The target is a NUDIX hydrolase from Micrococcales.

Target sequence: MSAESFEQPLVSVDVVPLHLGADGTLRVTLGPRQFAPHLGEPALPGVLMGRERSVEAAARALRTKTGIEAEVLLRDVGVFDSPARDPRGPTMAVTKLALGPARDLAPGPPALAVPVAALGPLPFDHAAMIAAAVRSLAAQIWQDREMARALLGAEFTTRTATALQRELEQAAGQAVRADASNMKRRLLATGWVRPTDRVALPEGATGRPSTVWEWEPGTA

Starting nanobody, numbered sequentially along the chain: QVQLQESGGGLVQAGGSLRLSCAASGTSISSYVGGWYRQAPGKEREFVATISSGGRTLYADSVKGRFTISRDNAKNTVYLQMNSLKPEDTAVYYCAVTRFNASSPPGQKAYWGQGTQVTVSS

All structures and binding outcomes here are computational predictions, and none has been measured.

What are N101Y and Q108F likely to do to binding?

Result: Likely diminish it. In the binder's CDR3 loop, Gln108 hydrogen-bonds to the backbone of target Gly120 and Leu122, while Asn101 only grazes the surface. The mutant cannot be placed reliably, but a phenylalanine side chain cannot make those bonds, which may explain the loss.

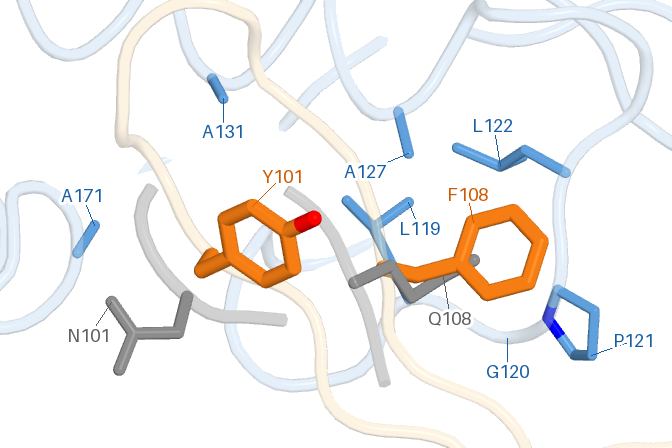
Q108F and N101Y overlaid on the baseline pose, with old side chains gray, new ones orange and target residues, including Gly120, Leu122 and Ala171, blue. Dashes in these pictures mark polar contacts in a single prediction; a bond that most other predictions lack is treated as absent in the text.

Do N101F and A102M favour binding or disfavour it?

Result: They are predicted to disfavour it. Binder Ala102 nestles against target Ala131 and Ala172, its backbone hydrogen-bonding to Arg135 and Ala171. Methionine may crowd that spot, though no dependable pose confirms this.

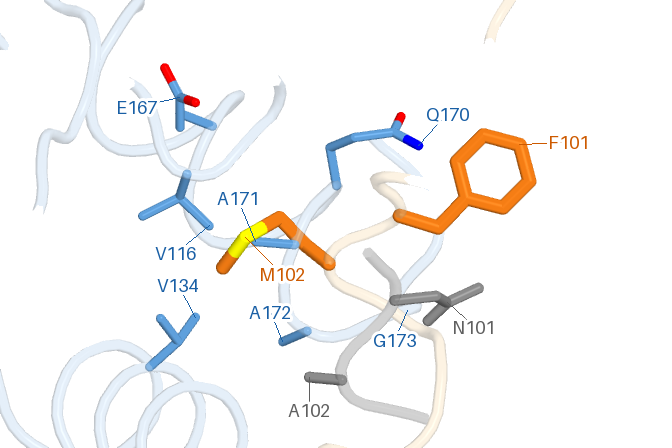
A102M and N101F overlaid on the baseline pose near target Val134, Ala171 and Ala172.

What's the call on R56E and A96F: keep, cut, or indifferent?

Result: Keep; predicted binding improves, making this the baseline. In CDR2, binder Arg56 sits near target Arg27. Glutamate removes that like-charge pairing, though it finds no steady contact in this model. In CDR3, Ala96 touches target Pro121, and the larger Phe96 reaches Gly120 too. Less repulsion and broader packing could each help, despite lost contacts elsewhere, including those with target Leu119.

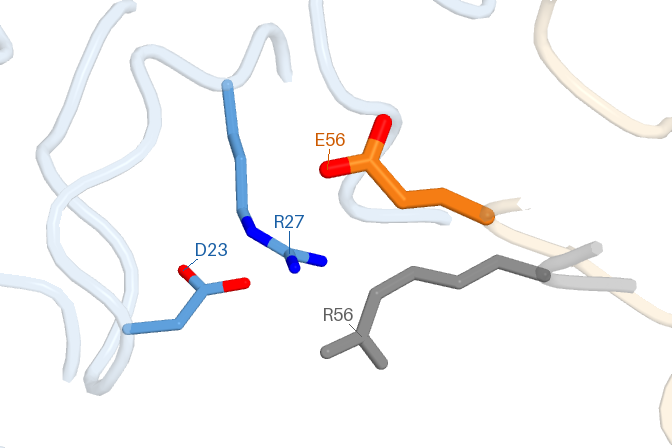
R56E beside target Asp23 and Arg27.

How do F96L and S103N affect the bound state?

Result: It is predicted to be strongly destabilised. Leucine removes the binder's flat ring from target Gly120 and Pro121, while asparagine might disturb the backbone hydrogen bond between binder Ser103 and target Ala171. Without a reliable pose, either could be responsible.

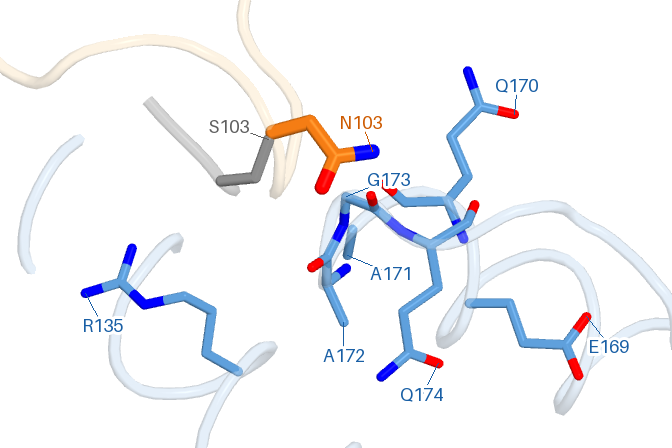
S103N overlaid on the baseline pose near target Arg135 and Ala171.

What are V33L and F100Y likely to do to binding?

Result: Likely diminish it sharply. Val33, in the binder's CDR1, rests on target Ala118. Binder Phe100 occupies a hydrophobic target patch including Val116, Leu119 and Ile130, where tyrosine's hydroxyl might lack a partner. The new contacts remain uncertain.

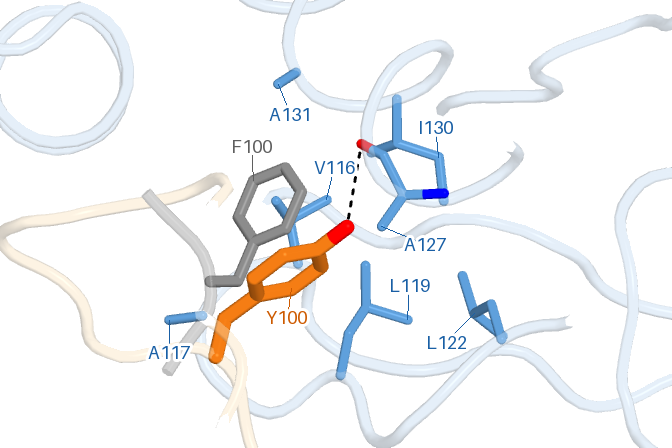
F100Y among target Val116, Leu119 and Ile130.

Do V33Y and A102V favour binding or disfavour it?

Result: They strongly disfavour it in the prediction. Both enlarge binder side chains already touching the target: Val33 at Ala118, and Ala102 at Ala131, Val134 and Ala171. Crowding is plausible, although no trustworthy complex emerges.

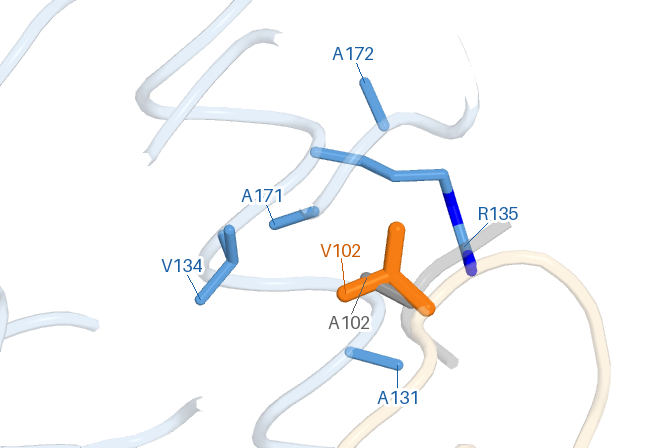
A102V near target Ala131, Val134 and Arg135.

Keep, cut, or indifferent on F100I and Q108W?

Result: Cut; predicted binding worsens greatly. Isoleucine puts a branched side chain where the binder's ring meets the hydrophobic patch. Tryptophan probably cannot reproduce glutamine's bonds to target Gly120 and Leu122, though the mutant's placement is unresolved.

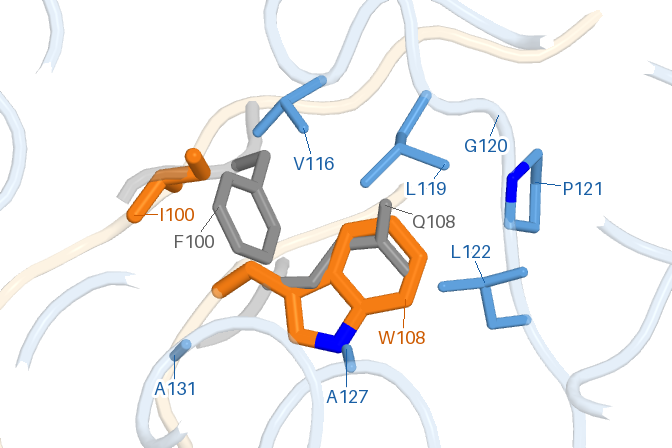
Q108W and F100I overlaid on the baseline pose near target Leu119, Gly120 and Leu122.

How would you characterise the impact of L58V and A110S on the bound state?

Result: It is predicted to be greatly stabilised, and both mutations join the baseline. Binder Val58 touches target Val114 as leucine does, and Ser110, like alanine, only brushes target Pro121. Those contacts do not explain the gain.

Elsewhere, binder Thr50 gains a hydrogen bond to the backbone of target Ala118, and binder Thr98 settles against Pro121, while CDR3 gives up some contacts with target Ala128 and Ala131. The nanobody may be seating itself differently.

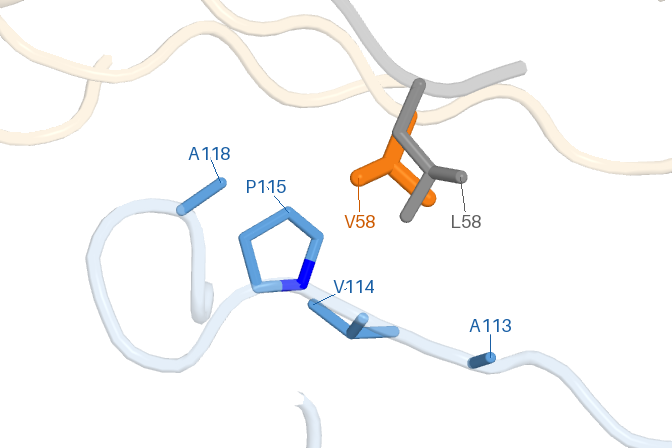
L58V beside target Val114 and Pro115.

What are F96L and G107E likely to do to binding?

Result: Likely diminish it severely. Binder Gly107 skims target Ala127 and Ala128, where glutamate would add bulk and charge. No reliable pose emerges, as in the earlier F96L design. That casts suspicion on leucine, but neither design tests it alone.

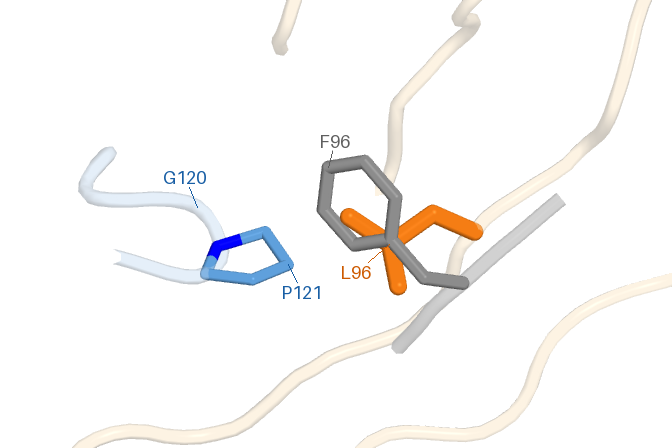
F96L beside target Gly120 and Pro121.

Do V33I and E56Y favour binding or disfavour it?

Result: They are predicted to disfavour it heavily. In the current baseline, binder Glu56 forms a salt bridge with target Arg27, despite the nearby negative Asp23. Tyrosine replaces that with a hydrogen bond. Binder Ile33 extends its packing from target Ala118 to Ala117 and Leu119, so extra contact alone is no guarantee. Losing the charge pair may contribute, or isoleucine may fit awkwardly.

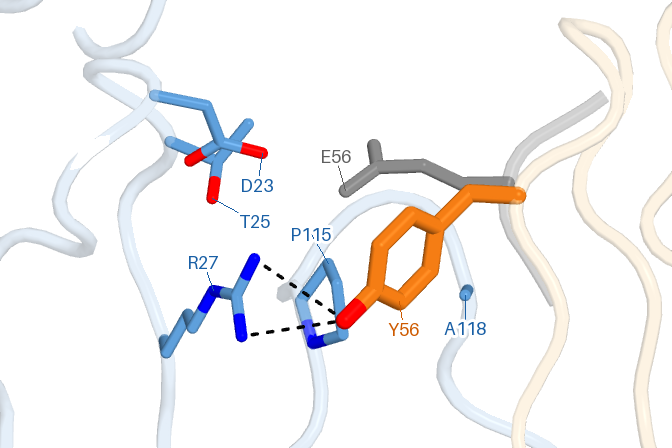
E56Y near target Asp23, Arg27 and Pro115.

What's the call on V33A and A102K: keep, cut, or indifferent?

Result: Cut; computed binding worsens. Binder Ala33 still touches target Ala118, but Lys102 loses alanine's backbone hydrogen bond to target Arg135 and hardly meets it. Bringing two positive side chains together may be part of the cost.

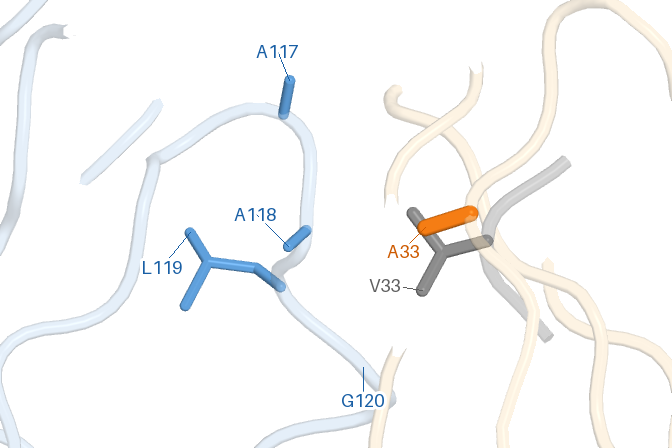
V33A near target Ala118 and Leu119.

How do F100M and P106S affect the bound state?

Result: The modelled bound state is stabilised, and this design becomes the baseline. Binder Phe100 touches target Leu119, Ala127 and Ile130, whereas methionine retains only Ala127. Binder Ser106 trades proline's packing against target Ala131 for a backbone-to-backbone hydrogen bond with Ala128, and binder Val33 regains target Leu119. A less constrained CDR3 may settle better against the helix, though neither mutation can claim the credit alone.

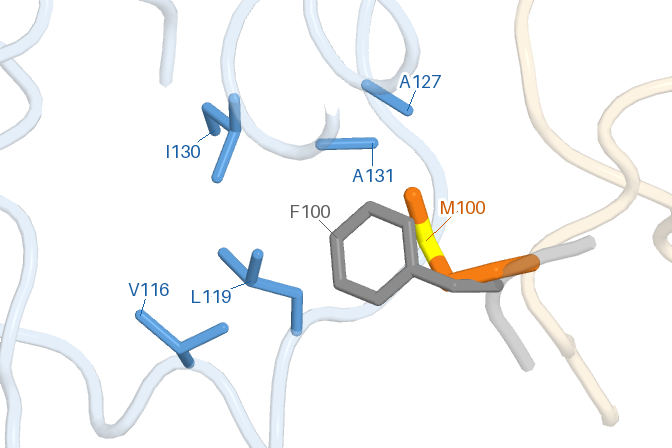
F100M near target Leu119, Ala127 and Ile130.

What are E56W and T98V likely to do to binding?

Result: Likely almost nothing, so the baseline stays. Binder Val98 covers target Gly120 and Pro121 just as the similarly shaped threonine does. Binder Trp56 gives up the salt bridge to target Arg27 and lies against Asp23 and Thr25 instead. New packing and relief from Asp23's repulsion may offset that loss.

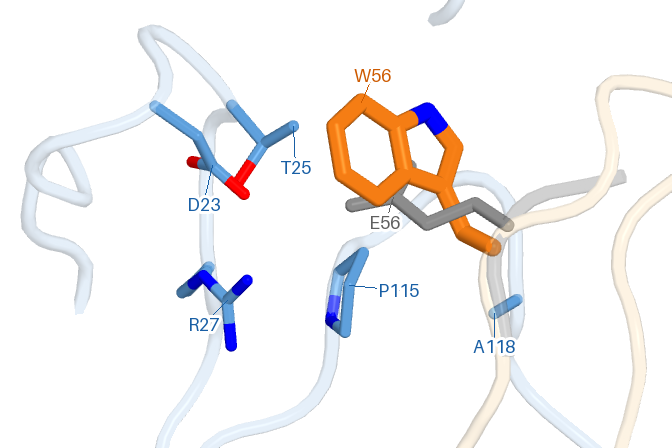
E56W near target Asp23, Thr25 and Arg27.

Do T98V and G107K favour binding or disfavour it?

Result: They are expected to disfavour it strongly. The complex cannot be modelled with confidence. Since T98V is tolerated in the previous design, lysine is the likelier cause: the binder may need glycine's small size or backbone freedom beside target Ala127 and Ala128, which would also fit the G107E result.

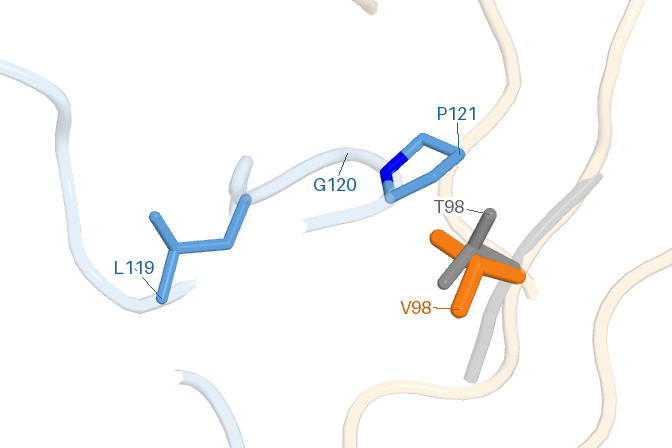
T98V overlaid on the baseline pose near target Gly120 and Pro121.

Keep, cut, or indifferent on T50Y and S106F?

Result: Cut; predicted binding is far worse. Binder Thr50 and Ser106 hydrogen-bond to the target backbone at Ala118 and Ala128, respectively. Bulky rings might prevent such close approaches, though their actual placement is unclear.

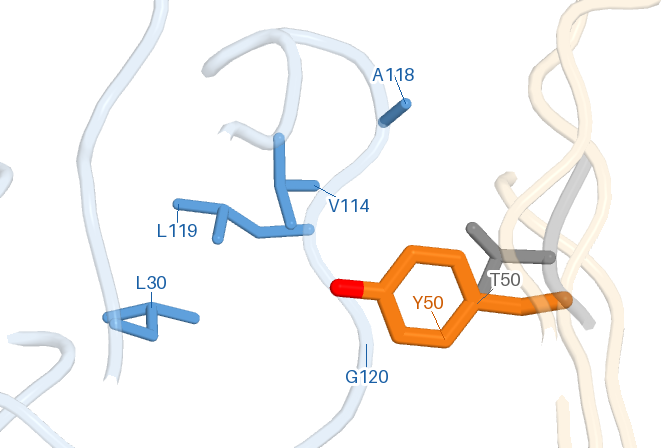
T50Y near target Val114, Ala118 and Leu119.

How would you characterise the impact of V33A and T50S on the bound state?

Result: It is predicted to be destabilised. Binder Ser50 preserves the bond to target Ala118, but Ala33 no longer reaches target Leu119. Binder Met100 and Gln108 also lose their respective contacts with target Ala127 and Leu122. New hydrogen bonds elsewhere apparently do not compensate.

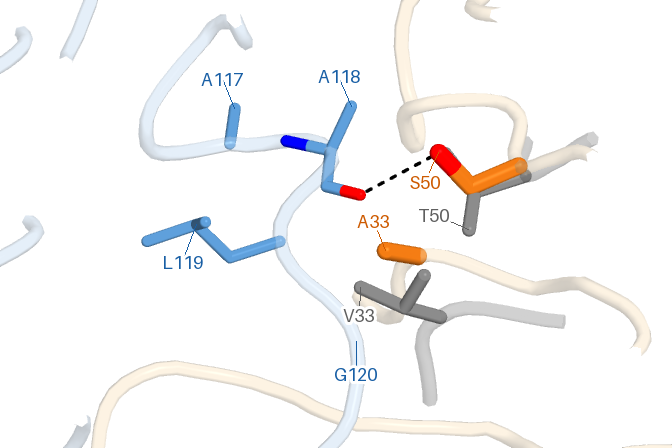
V33A and T50S beside target Ala118 and Leu119.

The best design carries R56E, L58V, A96F, F100M, P106S and A110S. Its interface is confidently modelled, and its predicted binding is far better than the starting nanobody's.

Final sequence: QVQLQESGGGLVQAGGSLRLSCAASGTSISSYVGGWYRQAPGKEREFVATISSGGETVYADSVKGRFTISRDNAKNTVYLQMNSLKPEDTAVYYCFVTRMNASSPSGQKSYWGQGTQVTVSS

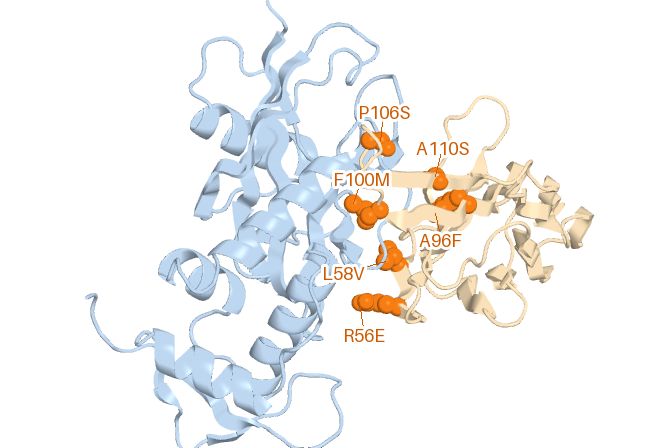
The final complex, with the target pale blue, the binder pale orange and side chains that differ from the start as orange spheres.

The predictions favour a binder that closely covers the target loop from Ala117 to Leu122. Binder Phe96, Thr98 and Trp112 supply aromatic or compact packing around target Pro121, while the polar Thr50 and Gln108 hydrogen-bond to the loop's backbone. Modest hydrophobic side chains suit binder positions 33 and 58, with valines meeting target Ala118 and Val114, respectively. Near target Arg27, the favoured designs have glutamate rather than arginine at binder position 56, though tryptophan appears tolerable. Against the target helix at Ala127 and Ala128, they pair a flexible Met100 with a small Ser106.

Because the mutations come in pairs, the cautions are inferences. The predictions argue against enlarging binder Ala102 or Gly107, resizing Val33, swapping Phe96 for leucine, or placing aromatic rings at positions 50, 101, 106 and 108.